# Fitting a minibinder to a helical surface on a bacterial toxin

The site on this bacterial toxin poses a problem of mixed chemistry. Aromatic and aliphatic side chains share a mostly helical surface with threonines, a glutamine and a few charged groups. A binder has to cover nonpolar surface without stranding polar atoms away from water.

Target sequence: MAGFHLTQAAKADLKAIGRYTEKKWGRLLRNTYLTMLDQCFYDLADEFLKGQDWNEICPGYRKHSAGRHLVFYRQIPADAVEIVRILHDRMDVERQISES

Starting minibinder, 64 residues: QSLAQRAKEALKELREFITSPKMYKRFAPNMIKQYLDEWVANGGDKKEAERVYKVMLKLIEAVQ

Computed backbone of the complex, before any changes:
Amino acid sequence: MAGFHLTQAAKADLKAIGRYTEKKWGRLLRNTYLTMLDQCFYDLADEFLKGQDWNEICPGYRKHSAGRHLVFYRQIPADAVEIVRILHDRMDVERQISES
Amino acid sequence: QSLAQRAKEALKELREFITSPKMYKRFAPNMIKQYLDEWVANGGDKKEAERVYKVMLKLIEAVQ
Repeated sequence: MAGFHLTQAAKADLKAIGRYTEKKWGRLLRNTYLTMLDQCFYDLADEFLKGQDWNEICPGYRKHSAGRHLVFYRQIPADAVEIVRILHDRMDVERQISES
Repeated sequence: QSLAQRAKEALKELREFITSPKMYKRFAPNMIKQYLDEWVANGGDKKEAERVYKVMLKLIEAVQ
């Protein structure tokens, strides 16, 4: 990966988003939306400070809004970015992260 | 419904999910091109698709 890795939880989040968007809005909108999310991951890998600091809630984490979702990420060794979770912007994010 | 109307409806749906104008303008052209390419692959007229594409690009660029 060109500077980012998804956790198993983030991979599961992405798959669930794909199933939901395809079922609700069809393949073309699903593909467009997932392509936008993927570009967001590359952007965060290139500019780690682009998102908002989230240290007060989860030390070391940042968050970035992409469409209807929030991307939670952190820096890991070798200057790589780890995408930790991709959660809908109306979820109780603190609870979702602490329980997973 | 005309091809142009269906293309406008696809753009309207995308706009509800990509709310940032900058991101919308970045990704909407590719979505519409894929939509029109599929229509042509299913027997649609290529020249009509090209005309509709140009109109859709102008609508995308007008988004604030």

The target's helices contribute T21, W25, L28, L29, T32, Y33, T35, M36, Q39, C40 and D43 to the site, while G67 and R68 lie in a loop. All structures and binding effects here are computed predictions, not measurements. Each step edits the running best binder, initially the starting design, and is compared with it.

## Step 1: F17L and E38Q

Together, F17L and E38Q are predicted to boost binding greatly. The starting design cannot be placed reliably on the toxin, whereas this variant settles with L17, in helix 1, against the rings of target W25 and Y33. Binder Q38, in helix 2, makes no lasting contact with the target.

Leucine may fit beside those rings where phenylalanine is too bulky, although removing the charge at position 38 could also contribute. Both edits enter the running best.

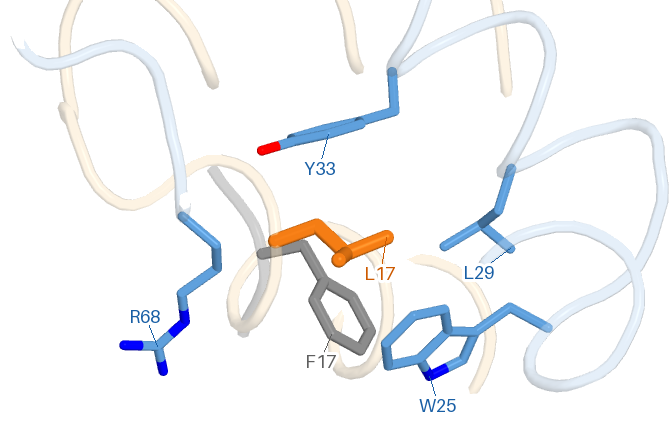
F17L beside target W25, L29, Y33 and R68, with the old side chain in gray, the new one in orange and target residues in blue. In every panel, a dashed line is a polar contact in that particular model; the description keeps to bonds found in a majority of the models.

## Step 2: L14Y and I18A

Pairing L14Y with I18A is expected to hurt badly. In the running best, L14 in helix 1 rests against target L29 and T32, and I18 in the following loop covers target Y33 and M36. The variant has no dependable placement and is dropped. Tyrosine may crowd the first patch, while alanine may leave the second uncovered.

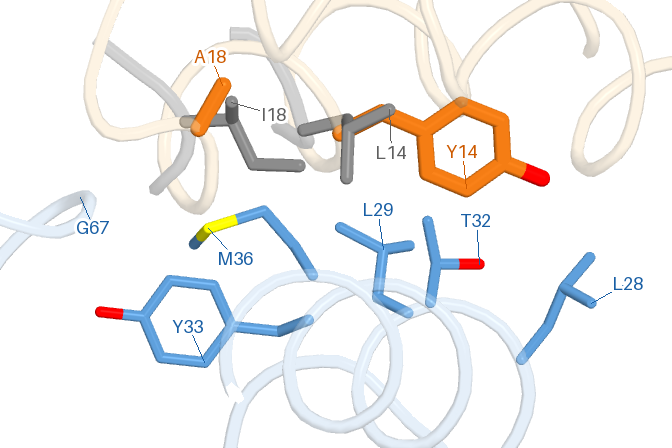
L14Y and I18A, overlaid on the earlier design's pose, near target L29, T32, Y33 and M36.

## Step 3: E13A and T19G

E13A with T19G is predicted to diminish binding sharply. Binder E13, in helix 1, lies across target W25 and L29, but alanine reaches only W25. In the binder's loop, T19 leans on target R68, whereas glycine finds no stable partner. Both edits remove contact surface, and glycine may also loosen the loop. Neither is kept.

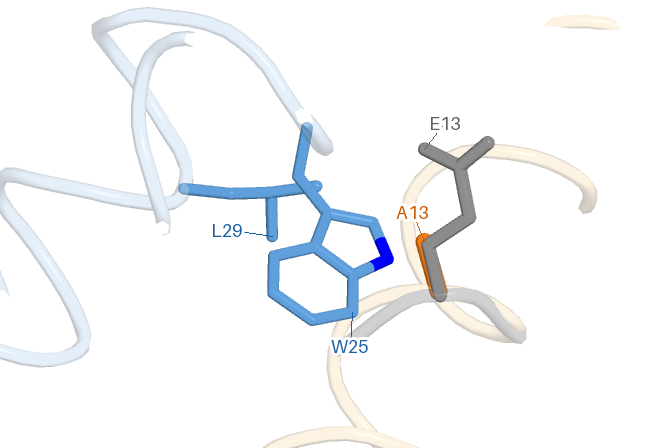
E13A with target W25 and L29.

## Step 4: L14F and F27Y

The combination of L14F and F27Y is predicted to be very damaging. Binder F27, in helix 2, normally spreads its ring over target T35, M36 and Q39, while L14 meets target L29 and T32. With both side chains enlarged, the binder's position becomes uncertain. Crowding is plausible, but this step cannot say where, and the running best stands.

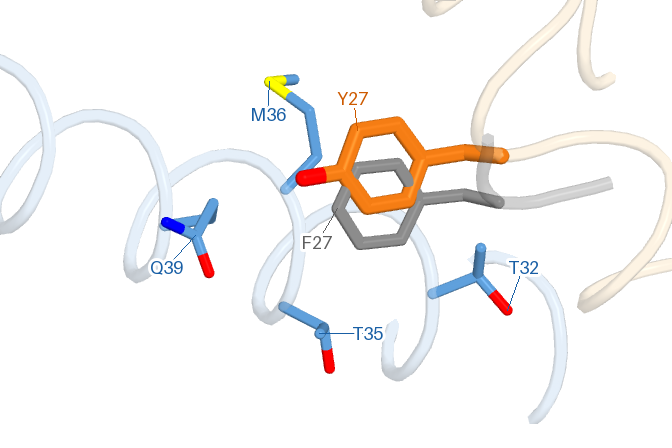
F27Y with target T32, T35, M36 and Q39.

## Step 5: A10I and F27L

Introducing A10I and F27L is expected to hurt severely. Binder A10, in helix 1, only grazes target L29, and a branched isoleucine may not fit there. Leucine at 27 remains hydrophobic but lacks the flat face that phenylalanine offers target T35, M36 and Q39. No convincing complex emerges to test either explanation, and the pair is set aside.

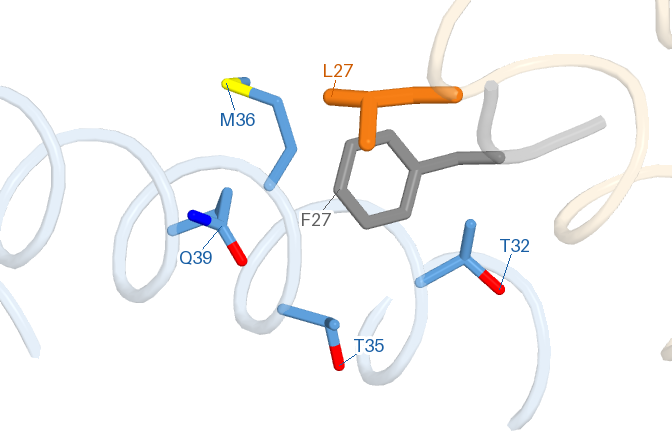
F27L with target T32, T35, M36 and Q39.

## Step 6: L14K and E16L

With L14K and E16L, binding is predicted to diminish greatly. Lysine brings a charge to the spot where leucine covers target L29 and T32, which could carry a desolvation cost. Binder E16, in helix 1, hydrogen-bonds to target R68 through its backbone, so the side-chain change need not break that bond directly. It does remove a negative charge near the arginine. The variant has no reliable binding mode and is discarded.

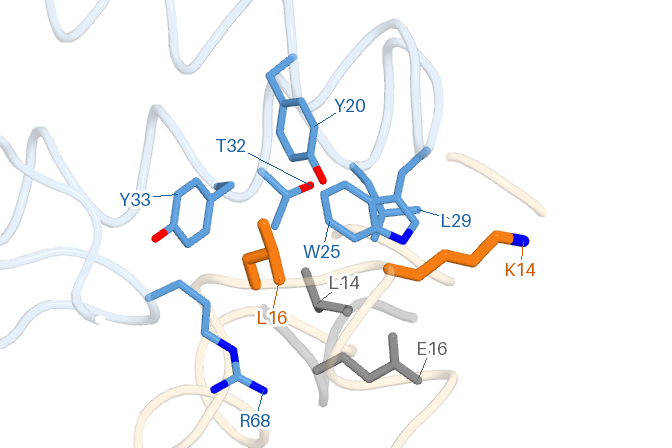
L14K and E16L, overlaid on the earlier design's pose, near target W25, L29, T32 and R68.

## Step 7: L14I and Q34R

L14I plus Q34R is predicted to be highly damaging. Binder Q34, in helix 2, sits against target L28, and arginine adds length and charge beside that nonpolar residue. Isoleucine at 14 keeps leucine's volume but branches closer to the backbone, which may spoil the fit to target L29 and T32. The variant's placement is too uncertain to tell these apart, and neither edit goes forward.

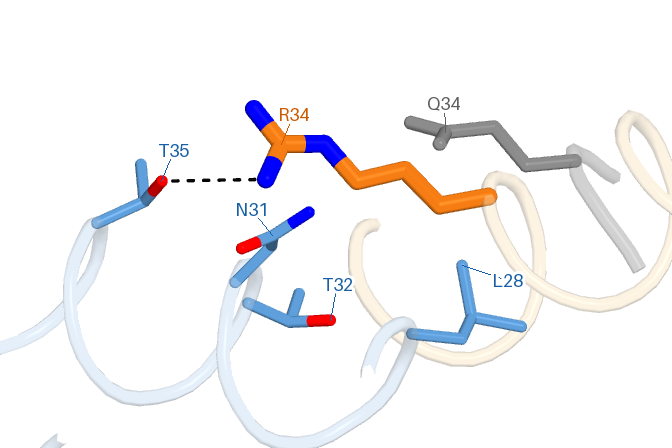
Q34R with target L28, N31, T32 and T35.

## Step 8: L14Y and Y35S

Combining L14Y and Y35S is expected to hurt a great deal. Binder Y35, in helix 2, helps cover target L28, which a short, polar serine would probably do poorly. Tyrosine at 14 again brings a large ring toward target L29 and T32. The binder loses its well-defined seat, and the running best is unchanged.

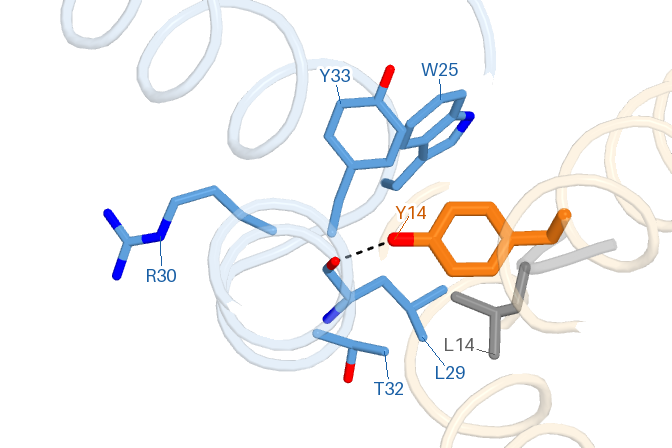
L14Y with target W25, L29, T32 and Y33.

## Step 9: L17P and I18F

The neighbouring edits L17P and I18F are predicted to diminish binding steeply. The original residues form a continuous nonpolar surface over target W25, Y33 and M36. Proline has no backbone amide hydrogen and may distort the end of helix 1, while phenylalanine may overfill isoleucine's space. The variant yields no trustworthy arrangement and is left behind.

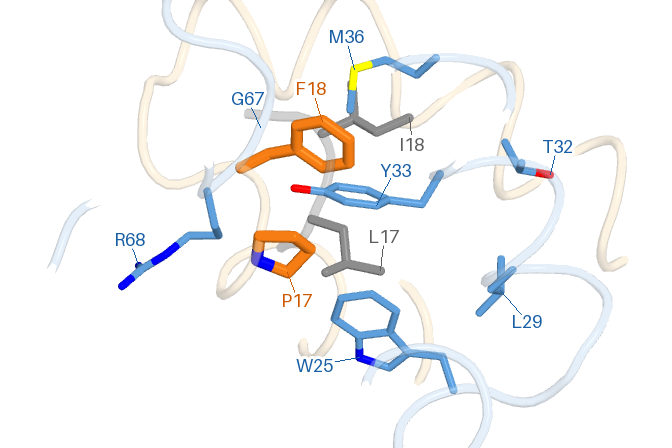
L17P and I18F with target W25, Y33, M36, G67 and R68.

## Step 10: R26N and M31L

R26N with M31L is expected to hurt, though more moderately. Both positions are in helix 2. Binder R26 lies along target Q39 and hydrogen-bonds to it, whereas the shorter asparagine holds no steady contact. Leucine at 31 keeps methionine's contacts with target L28 and T32.

Elsewhere, binder L17 gains target L29, but the bond from the binder's E16 backbone to target R68 disappears. The lost polar contacts are a reasonable, unproven explanation. The edits are not retained.

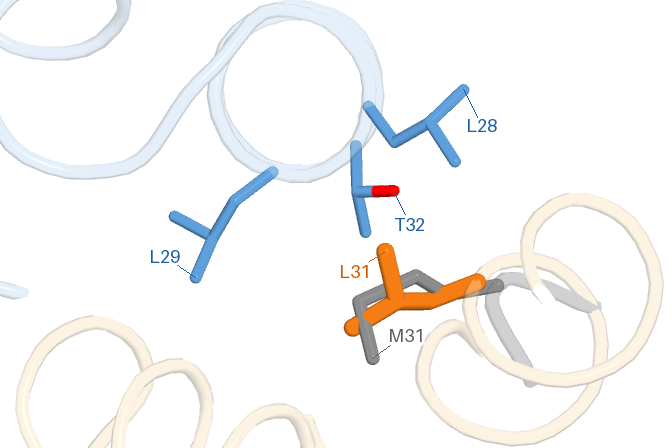
M31L with target L28, L29 and T32.

## Step 11: L14F and L17F

Making both L14F and L17F is predicted to be severely damaging. The two leucines sit about a helical turn apart and between them cover target W25, L29, T32 and Y33. Two rigid rings may not fit that space. Like the starting design, which also carries F17, this variant has no clear docking position, and it is dropped.

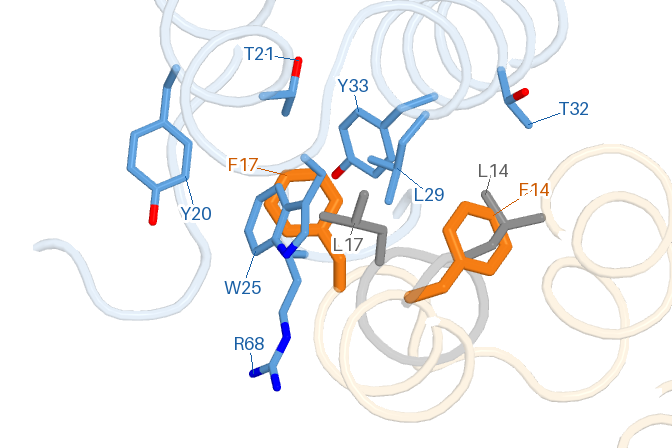
L17F and L14F with target W25, L29, T32, Y33 and R68.

## Step 12: T19L and F27L

T19L alongside F27L is expected to hurt markedly. The first replaces a small polar residue next to target R68 with a larger, greasy one. The second removes the ring that lies over target T35, M36 and Q39. The variant cannot be positioned with confidence and is not kept. F27L has now fared poorly with different partners, which suggests that the ring matters without isolating it.

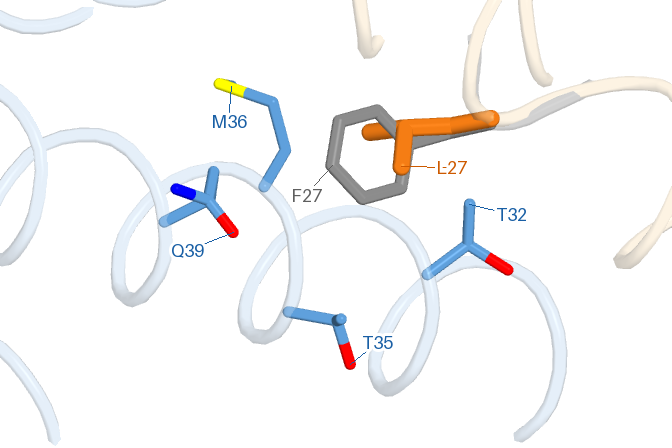
F27L, overlaid on the earlier design's pose, near target T32, T35, M36 and Q39.

## Step 13: L14A and Y35Q

L14A and Y35Q are predicted to be tolerated, with binding about unchanged. Alanine at 14 gives up target T32 and only brushes target L29, while glutamine at 35 still reaches target L28. Binder L17 now contacts target L29 too, and binder T19 gains a hydrogen bond to the backbone of target G67.

These gains may offset the lost surface, so position 14 seems to accept shrinking more readily than enlargement or altered branching. With no clear advantage, the running best stays.

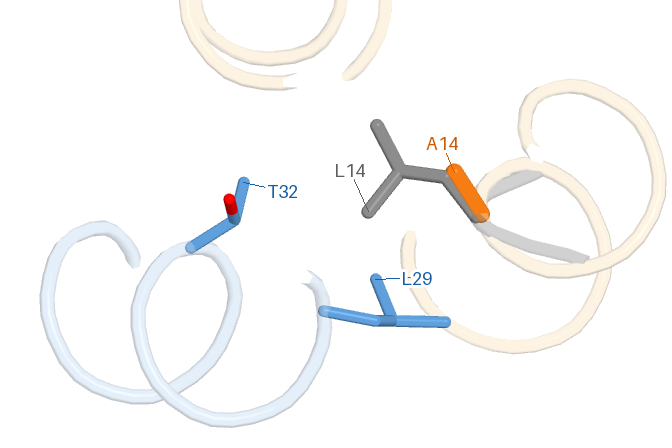
L14A with target L29 and T32.

## Step 14: E13P and L14F

Pairing E13P with L14F is predicted to diminish binding substantially. Yet binder P13 still meets target W25 and L29, F14 still meets target L29 and T32, and L17 adds contacts with target L29 and R68. The contacts do not explain the result. Strain from a proline within helix 1 is one possibility, and neither edit is carried forward.

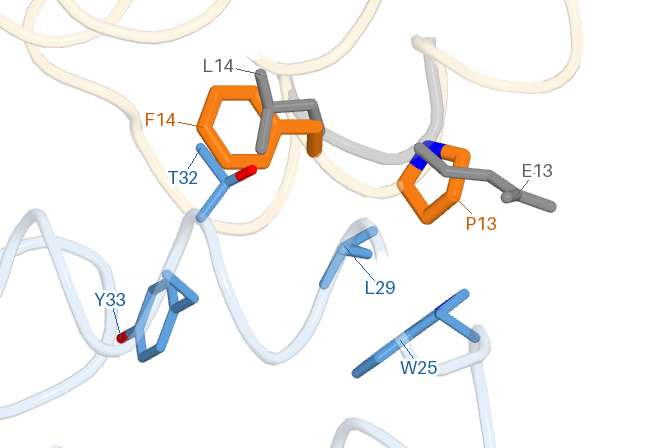
L14F and E13P with target W25, L29, T32 and Y33.

## Step 15: E13Y and M31F

E13Y together with M31F is predicted to be advantageous. Tyrosine at 13 keeps glutamate's contact with target W25 but loses L29. Phenylalanine at 31 retains target L28 and T32 and extends to L29, which binder L17 now also touches.

An aromatic ring may suit the tryptophan better than a carboxylate does, and F31 may cover the target's adjacent leucines more fully than methionine or leucine. The credit belongs to the pair, and both edits join the running best.

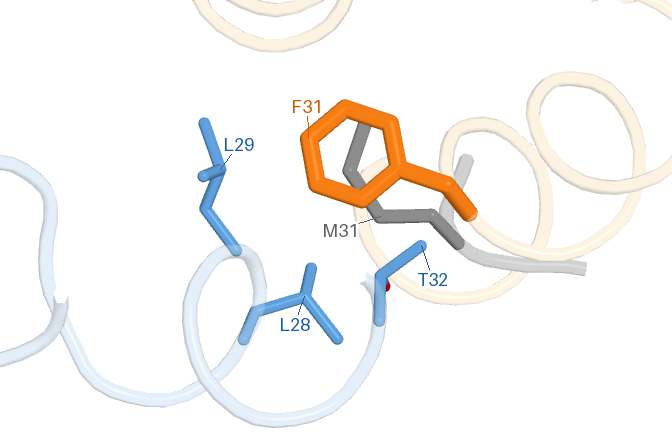
M31F with target L28, L29 and T32.

## Step 16: R26K and F27Y

The edits R26K and F27Y are expected to make little difference. In the current running best, R26 rests against target Q39, which lysine only skims. Tyrosine at 27 keeps target T35 and M36 but lets go of Q39.

Close contact with that glutamine therefore looks dispensable here. The result also casts suspicion on L14F in step 4, although the surrounding sequence differs. The running best remains as it is.

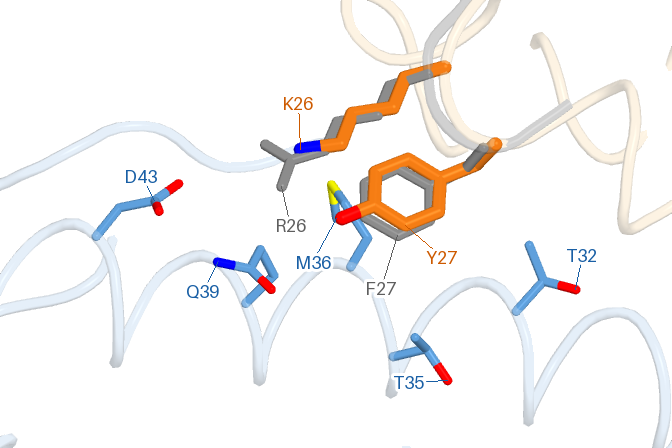
F27Y and R26K with target T35, M36, Q39 and D43.

## Step 17: L17I and F31D

L17I with F31D is predicted to be very damaging. Binder L17 nestles among target W25, L29 and Y33, and its backbone hydrogen-bonds to that of target R68. Isoleucine's branching could disturb this arrangement. Aspartate at 31 puts a charge where phenylalanine covers target L28, L29 and T32, probably a costly place to lose water. The variant finds no secure placement and is set aside.

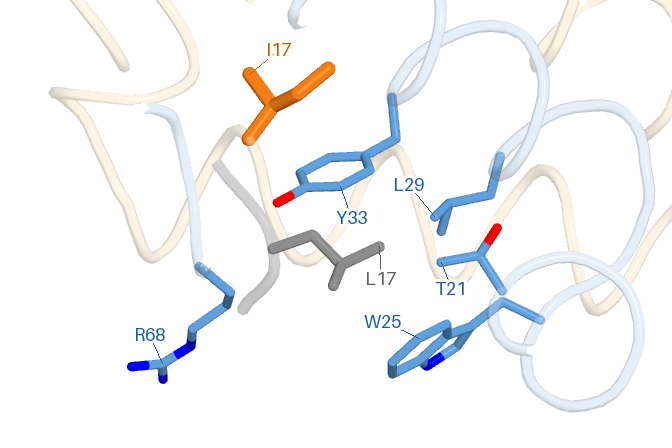
L17I, overlaid on the earlier design's pose, near target W25, L29, Y33 and R68.

## The overall best design

The best design is the one from step 15, carrying E13Y, F17L, M31F and E38Q. It is predicted to bind far better than the start, with a confidently modelled interface.

Final sequence: QSLAQRAKEALKYLRELITSPKMYKRFAPNFIKQYLDQWVANGGDKKEAERVYKVMLKLIEAVQ

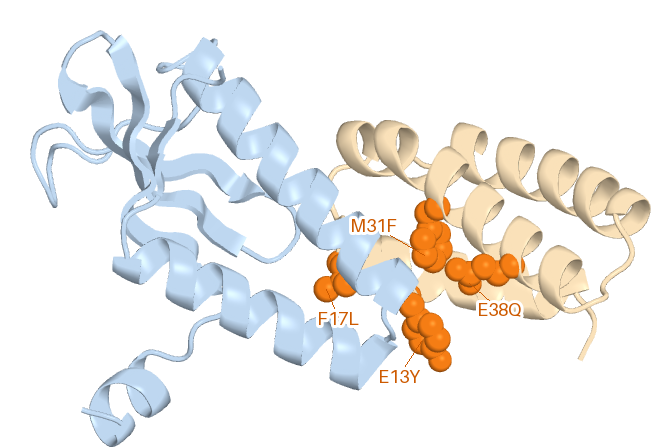
The whole final complex, with the target in pale blue, the binder in pale orange and side chains that differ from the start as orange spheres.

## What this target wants from a binder

The predictions favor a closely fitted nonpolar face. On binder helix 1, that means tyrosine at 13 against target W25, leucine at 14 against target L29 and T32, and leucine at 17 among target W25, L29 and Y33. Alanine at 14 is also tolerated, at least alongside Y35Q. In the binder's loop, aliphatic I18 covers target Y33 and M36, and the small, polar T19 hydrogen-bonds to the backbone of target G67, next to the backbone link between binder L17 and target R68.

On helix 2, the predictions favor phenylalanine at 31 over target L28, L29 and T32, and phenylalanine or tyrosine at 27 over target T35 and M36. Binder M23 adds cover for target M36, Q34 and Y35 meet target L28, and R26 reaches target Q39. Positions 26 and 35 show some latitude, accepting lysine and glutamine respectively.

Because the edits all come in pairs, the cautions about single positions are inferences. The predictions disfavor aromatic, charged or beta-branched residues at 14, phenylalanine or isoleucine at 17, and proline in helix 1. They also argue against shrinking or enlarging the loop side chains at 18 and 19, removing the ring at 27, and placing a negative charge at 31.